# Reading a nanobody interface on thioredoxin

A tryptophan lies on the surface of thioredoxin from Bacillales, just ahead of the active-site cysteines. Its broad ring and the largely nonpolar loops nearby form the center of the site for this ranked series of nanobody variants. Nothing here has been tested in a laboratory: structures and effects on binding alike are computed.

Target sequence: MTIYHATDATFHKELQGEGLTVVNFWAPWCGPCRMFAPILEAYDATGSHDVKLIKVNVDENADTASQFGIMGIPATILFKNGEAVDKKVGVMSLEGLKQFVSQHQ

Starting nanobody: QLQLVESGGGLVQPGGSLRLSCEASGFTSSNGRDVWYRQAPGKQRELVAFITSGGSTNYADSVKGRFTISRDNAKNTVYLQMNSLRPEDTAIYYCAKWVYGSNFWDLYWGKGTPVTVSS

Predicted structure:
């Protein structure tokens, strides 16, 4: 499974399709975002191949961040079949992230 | 109450200059990043410039060499000096401030100040 890096130009295409997609909004200067990055990687390594992971850099992709009303980072939005179904702001533990996703499986 | 208020927008001819101000009130932390965004009618909101708490600056390619962001900590005010203005700079300009919390960075927005560049 691969963590995709979407841009303002590619985000809607990457979000299309059936299933669950986890979208993480981050910035390079954001300390908590750097703490969350290895947790996302661990989830990818141990998680189901049925869950797609996307990262969006808010500095480079302000329109996408604005479109989803991002008012804090790191922010994680869960999409089911292209529709947003849940959102969490802040760092999650690996177990917290698994629970966040599994509530909608 | 945390508040950001922009001022200094208006109508200006191409080639002219404006200085936008963003006055912050109610913020208790100096740990932040100040940002100017803009949004033209019918277009996507875009980052224009930012200044870090340490004073480092960054600019969108479209405004480099023409716009300068600066900060006066004594007045809790961030400025955007806009020179050599073009019709393409016509937009509502928003100031924003990223403030560090315990597990995340919060984003606060001003209400916007309109800038029109036309002859």
């Amino acid at each position: 499974m691969t963590i995709y890096h979407a841009t303002d130009a590619t985000f809607h295409k990457e979000l299309q399709g059936e299933g669950l997609t986890v979208v993480n909004f981050w910035a390079p200067w954001c300390g908590p975002c750097r703490m969350f990055a290895p947790i996302l990687e661990a989830y990818d390594a141990t998680g189901s191949h049925d869950v797609k992971l996307i990262k969006v850099n808010v500095d480079e992709n302000a329109d996408t961040a604005s479109q989803f009303g991002i008012m804090g980072i790191p922010a994680t939005i869960l999409f089911k079949n292209g529709e947003a179904v849940d959102k969490k702001v802040g760092v999650m533990s690996l177990e917290g992230l698994k629970q966040f996703v599994s509530q909608h499986q | 109450q945390l508040q950001l208020v922009e001022s200094g927008g208006g109508l200006v001819q191409p080639g002219g200059s404006l200085r936008l101000s963003c006055e912050a009130s109610g913020f208790t932390s100096s740990n932040g990043r100040d940002v100017w965004y803009r949004q033209a009618p019918g277009k996507q909101r875009e980052l224009v410039a930012f200044i870090t708490s340490g004073g480092s600056t960054n600019y969108a390619d479209s405004v480099k060499g023409r716009f300068t962001i600066s900060r006066d900590n004594a007045k809790n005010t961030v400025y955007l000096q806009m020179n050599s203005l073009r019709p393409e700079d016509t937009a509502i300009y928003y100031c924003a401030k990223w403030v560090y919390g315990s597990n995340f960075w919060d984003l606060y927005w001003g209400k916007g100040t309109p800038v029109t560049v036309s002859s």

Residues are numbered sequentially along each chain, not by an antibody convention.

In the starting binder, R33 of CDR1 rests against target W29. In CDR3, W98 contacts target W29, V58, G72 and I73, while W105 meets target W29 and C30. Binder Y100, F104 and L107 lie against target P32, V89 and M71, respectively. Main-chain hydrogen bonds join binder W105 to target I73 and binder L107 to target M71. From the framework, Y37, Q44 and W109 reach target A62, D63 and M71, respectively.

## 1. What do R33K and D106F do together?

Predicted affinity decreases relative to the start. Binder R33 lies against target W29, while D106 in CDR3 only grazes target M71 and G72. The variant has no reliable bound structure, so its contacts are unknown. Lysine lacks arginine's flat, stackable guanidinium group, but either mutation could be responsible.

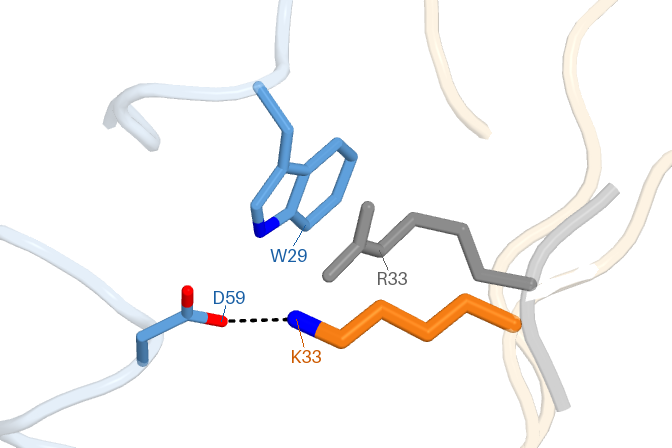
R33K near target W29 and D59, with the old side chain gray, the new one orange and target residues blue. These views use one predicted model apiece and draw its polar contacts as dashes; the description keeps to bonds found in a majority of the models.

## 2. How does Y100F with L107M fare?

The calculation disfavors the pair. Binder Y100, beside target P32, loses its hydroxyl, and the branched leucine against target M71 becomes a more flexible methionine. The variant cannot be placed with confidence, and the two effects cannot be separated.

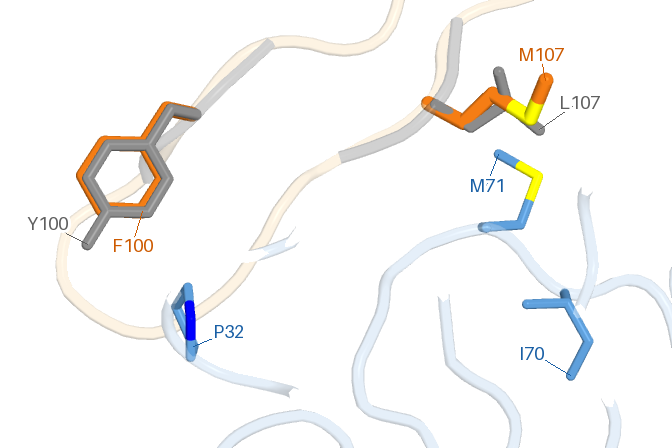
Y100F and L107M with target P32, I70 and M71.

## 3. What is the effect of W105L?

This mutation is predicted to be harmful. The binder's tryptophan covers target W29 and C30 while its backbone bonds to target I73. Leucine keeps the nonpolar character, yet gives no dependable pose, suggesting that this patch needs a larger, flatter side chain.

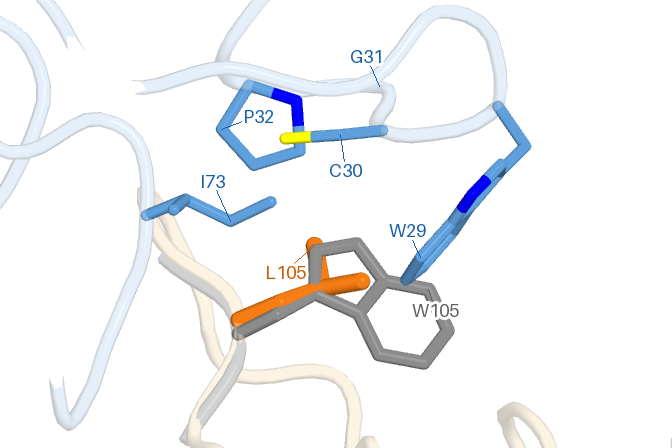
W105L among target W29, C30, G31, P32 and I73.

## 4. What follows from R33F with W98M?

The variant is expected to be a weaker binder than the start. Both original residues touch target W29, and binder W98 also reaches target V58, G72 and I73. The new arrangement is uncertain, but changing both may remove too much of the surface that fits around the target's tryptophan.

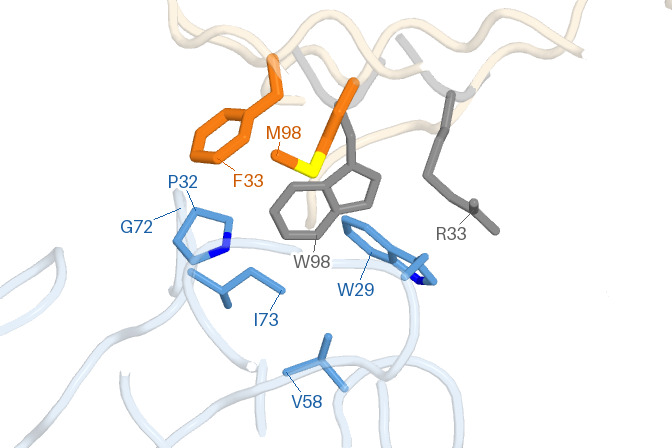
R33F and W98M with target W29, P32, V58, G72 and I73.

## 5. How does the design respond to L107R?

Predicted affinity falls. Binder L107 meets target M71 through both packing and a backbone hydrogen bond. Arginine brings a charge to this nonpolar neighborhood, a plausible cost, although no trustworthy pose shows where it goes.

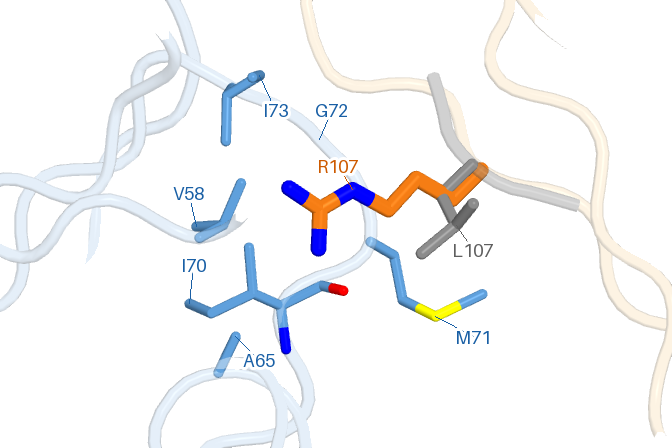
L107R laid onto the earlier design's pose, near target I70, M71, G72 and I73.

## 6. What happens with R33W?

The mutation is predicted to be damaging. Tryptophan could in principle stack on target W29, where the binder's arginine lies, but no convincing complex emerges. A flat surface alone seems insufficient, and arginine's reach or charge may matter too.

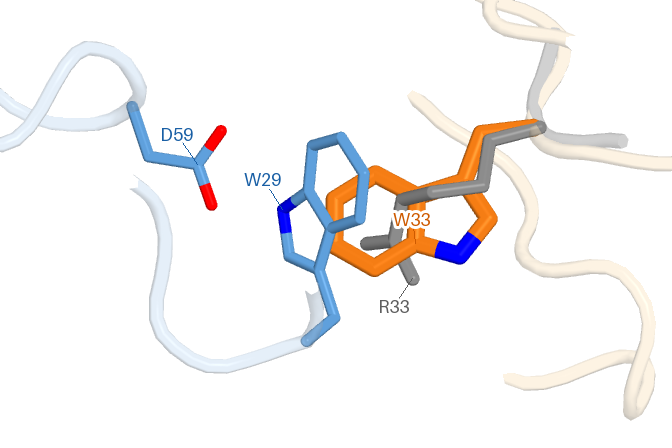
R33W overlaid on the earlier design's pose, beside target W29 and D59.

## 7. What does W98L change?

This variant is disfavored by the calculation, so the start remains the best design so far. Binder W98 spans the space from target W29 to V58, G72 and I73. Leucine is probably too small to do the same, though its position is unresolved.

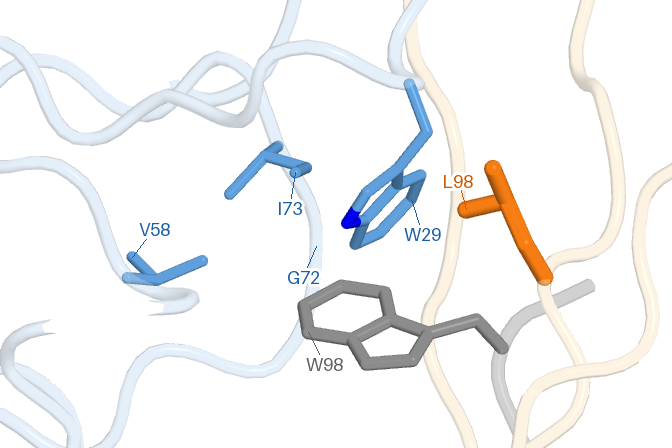
W98L with target W29, V58, G72 and I73.

## 8. How does Y100D with F104V fare?

Predicted affinity increases greatly, and both mutations are carried forward. Binder Y100 gives up its contact with target P32, and D100 finds no lasting partner, but binder W105 now lies against that proline. Binder V104 keeps the phenylalanine's contact with target V89 and adds G72 and I73.

Smaller side chains may let CDR3 settle closer to the target, with compact valine suiting the nonpolar loop. Neither mutation is tested alone, so the credit belongs to the pair.

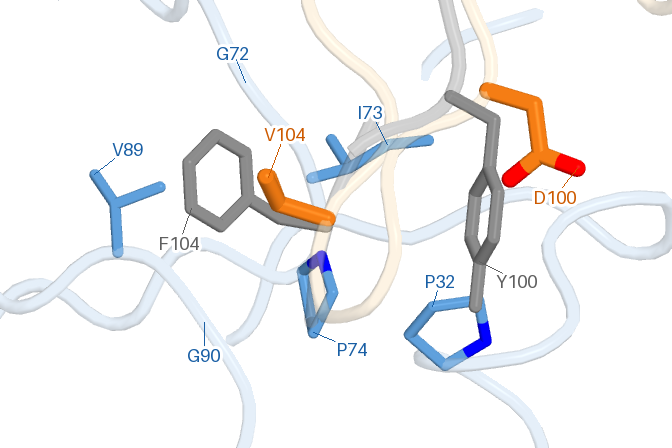
Y100D and F104V with target P32, G72, I73 and V89.

## 9. What is the effect of R33M?

The variant is expected to be a much weaker binder than the best design so far. Methionine is long and flexible like the arginine that rests on target W29, but has neither its charge nor its planar tip. Those differences may explain the loss, though no reliable pose confirms it.

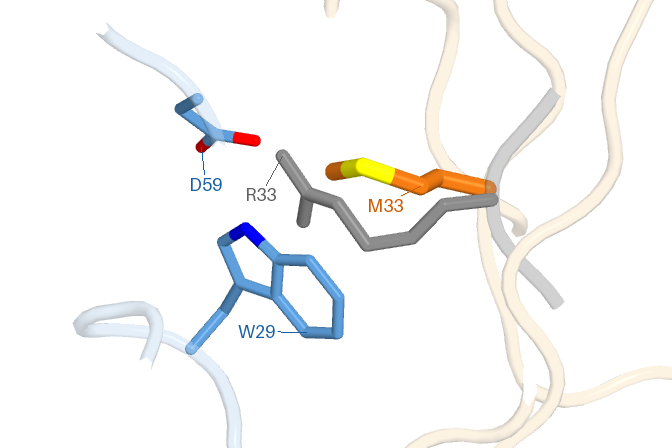
R33M placed on the earlier design's pose, near target W29 and D59.

## 10. What happens with D106L?

The mutation is predicted to be advantageous, and it joins Y100D and F104V in the best design so far. Leucine, like aspartate, only brushes target M71 and G72, and binder V104 loses its contact with target V89. The contacts therefore do not explain the gain. Removing a charge beside a nonpolar loop might make it easier to shed water on binding.

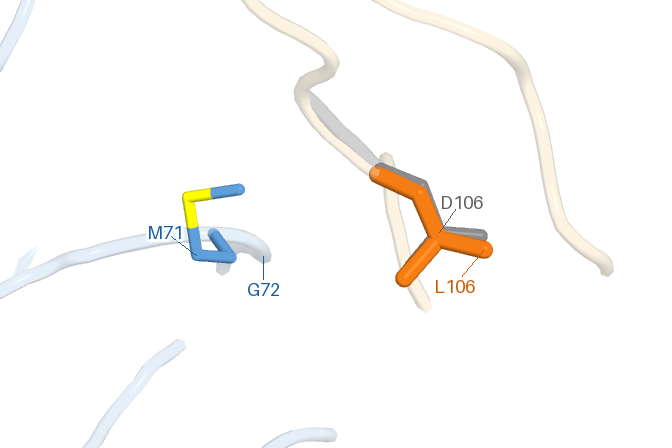
D106L beside target M71 and G72.

## 11. What do W98Y and L107I do together?

Predicted affinity decreases sharply. Binder Y98 still touches target W29 but loses V58, G72 and I73. Binder I107 retains the packing and backbone bond with target M71 and adds I70 and G72. The lost tryptophan contacts plausibly outweigh these additions, although isoleucine may carry its own cost.

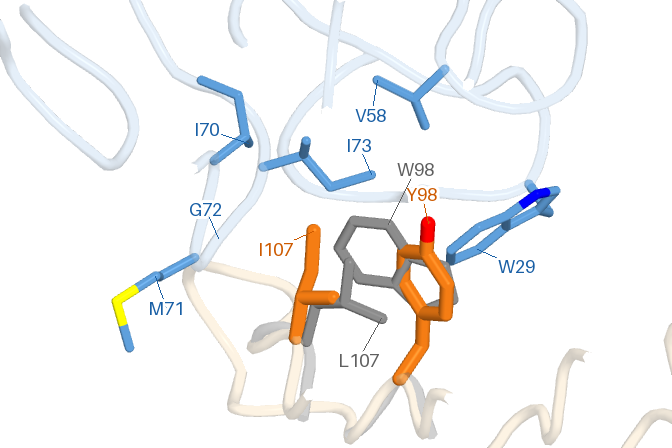
W98Y and L107I with target W29, V58, I70, M71, G72 and I73.

## 12. How does the design respond to W98F?

The calculation strongly disfavors it. Phenylalanine keeps target W29, V58 and I73 but no longer reaches G72. In the binder's framework, R45 loses a main-chain hydrogen bond to target D63, and L47 parts from target D59, both contacts present in the best design so far. The smaller ring may alter how the whole nanobody sits.

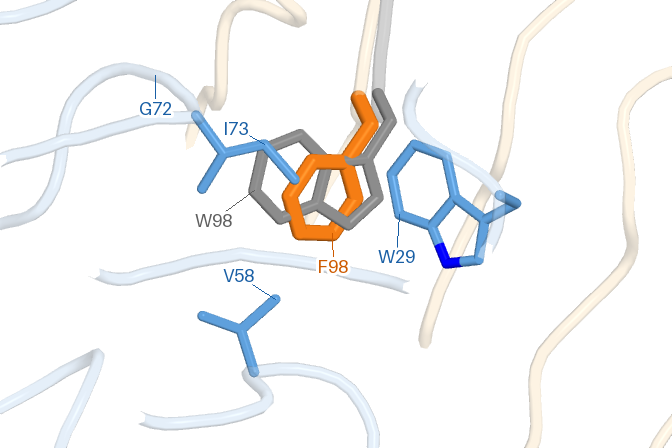
W98F among target W29, V58, G72 and I73.

## 13. What does R33Q change?

It is predicted to be very harmful. Glutamine offers a polar, planar end, but is neutral and shorter than the arginine against target W29. Its own contacts cannot be assigned, but the result fits a need for arginine's length, charge and shape together.

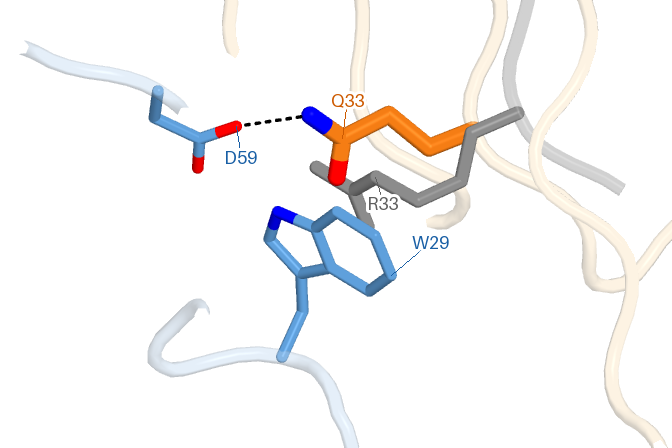
R33Q near target W29 and D59.

## 14. What follows from W98F with S102W?

A much weaker binder is expected. Binder F98 again misses target G72, and binder L47 again leaves target D59. Position 102 in CDR3 makes no persistent contact as either serine or tryptophan, so the added ring appears unable to make up for W98F.

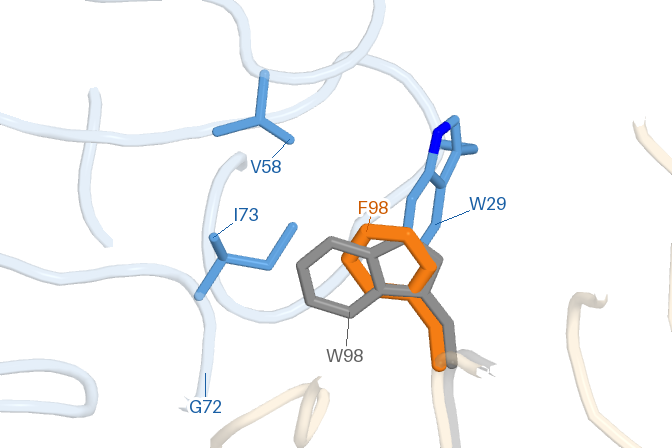
W98F beside target W29, V58, G72 and I73.

## 15. How does W98M with W105F fare?

Predicted affinity drops steeply. The binder's tryptophans both meet target W29, with W98 extending toward target V58 and W105 toward target C30 and P32. Shrinking both probably leaves this surface poorly covered, though the resulting complex is too uncertain to inspect.

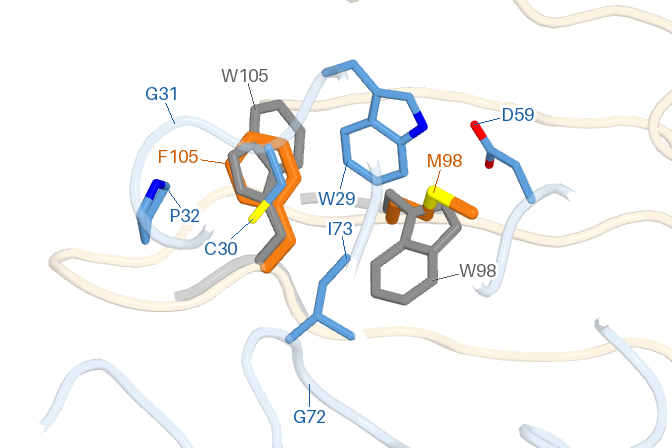
W98M and W105F with target W29, C30, P32, G72 and I73.

## 16. What do V104Y and L107Y do together?

The pair is predicted to be highly damaging. Binder V104 fits against target G72 and I73, and binder L107 against target M71. Bulky tyrosines may crowd this loop, but without a credible pose or separate variants, neither can be singled out.

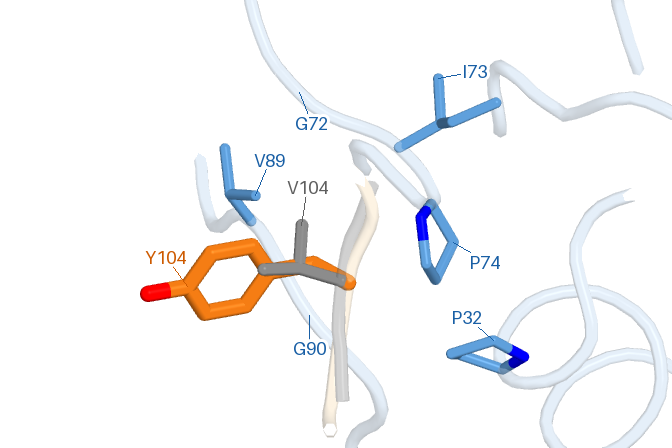
V104Y near target P32, G72, I73 and V89.

## 17. What happens with N103V and L107W?

This variant is heavily disfavored by the calculation. In CDR3, N103 skims target P32, P74, G90 and V91, whereas valine skims only P32 and P74. Binder W107 keeps the packing and backbone bond with target M71 and adds A62 and A65, while binder W105 gains packing against target I73.

However, binder R45 loses its backbone hydrogen bonding to target D63, and binder L47 loses target D59. The new packing may come at the price of displacing the framework.

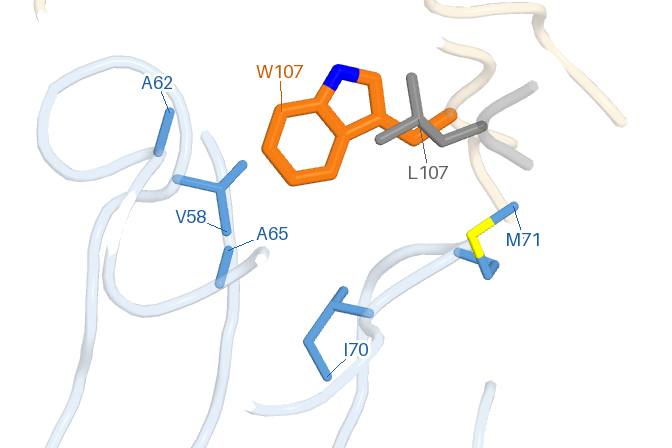
L107W with target V58, A62, A65, I70 and M71.

## 18. What is the effect of W105F alone?

Predicted affinity decreases greatly. Phenylalanine touches the same target residues, W29, C30 and P32, and keeps the backbone bond to target I73, so the contacts do not account for the loss. Tryptophan's larger ring may simply cover those partners more fully.

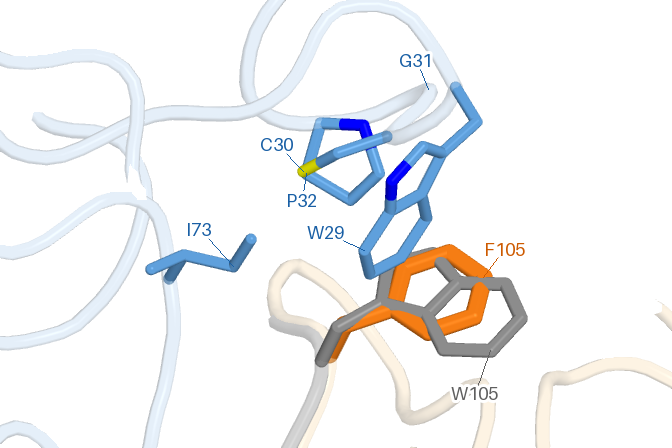
W105F among target W29, C30, G31, P32 and I73.

## 19. What follows from W98F with L107P?

The variant is expected to be a far weaker binder, and its placement is uncertain. W98F, facing target W29, is already costly alone. Proline at binder position 107 also lacks an amide hydrogen and restricts the backbone, which could disturb leucine's main-chain pairing with target M71.

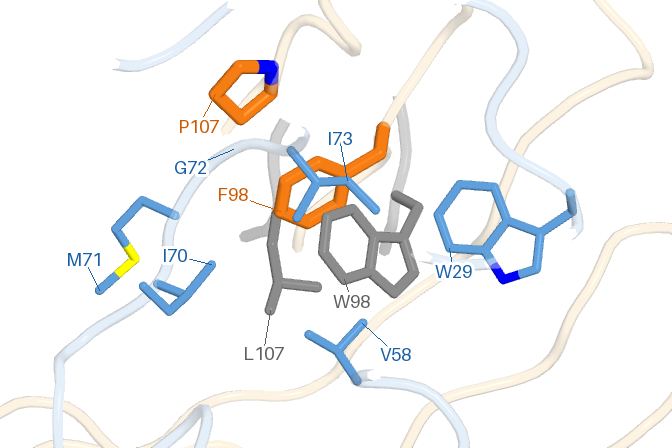
W98F and L107P with target W29, V58, I70, M71, G72 and I73.

## The best design and what this target wants

The best design overall is variant 10, which carries Y100D, F104V and D106L and has much higher predicted affinity than the start. Its interface is modelled with confidence.

Final sequence: QLQLVESGGGLVQPGGSLRLSCEASGFTSSNGRDVWYRQAPGKQRELVAFITSGGSTNYADSVKGRFTISRDNAKNTVYLQMNSLRPEDTAIYYCAKWVDGSNVWLLYWGKGTPVTVSS

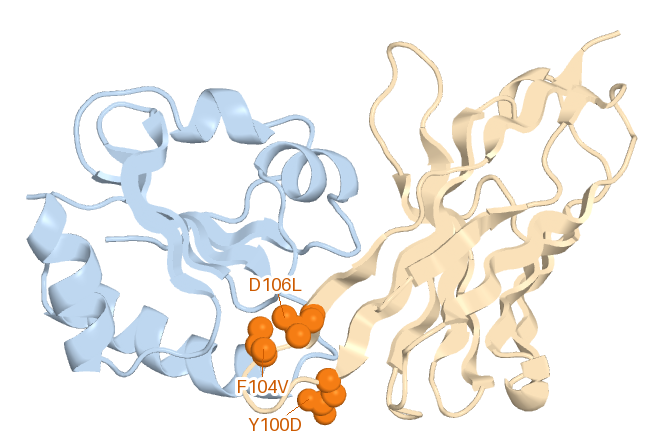
The final complex, with the target pale blue, the binder pale orange and side chains that differ from the start as orange spheres.

The predictions favor surrounding target W29 with binder R33, W98 and W105. Arginine is preferred at 33 over aromatic, nonpolar and neutral polar replacements. At 98 and 105 the full tryptophan ring is favored, and even phenylalanine falls well short.

Along the target loop from M71 to I73, they favor backbone pairing through binder W105 and L107, with modest aliphatic side chains nearby: valine at 104, tested together with aspartate at 100, and leucine at 106 and 107. The binder's framework completes the interface, with Y37 on target A62, Q44 on target D8 and D63, R45 on target D63 and S66, L47 on target D59 and W109 on target M71.

The calculations argue against shrinking the binder's tryptophans at 98 and 105, replacing R33 or putting arginine at 107. Large rings at 104 and 107 also appear unfavorable, though that evidence comes from paired mutations. Extra local contacts are not favored when the framework loses its hold on target D59 and D63.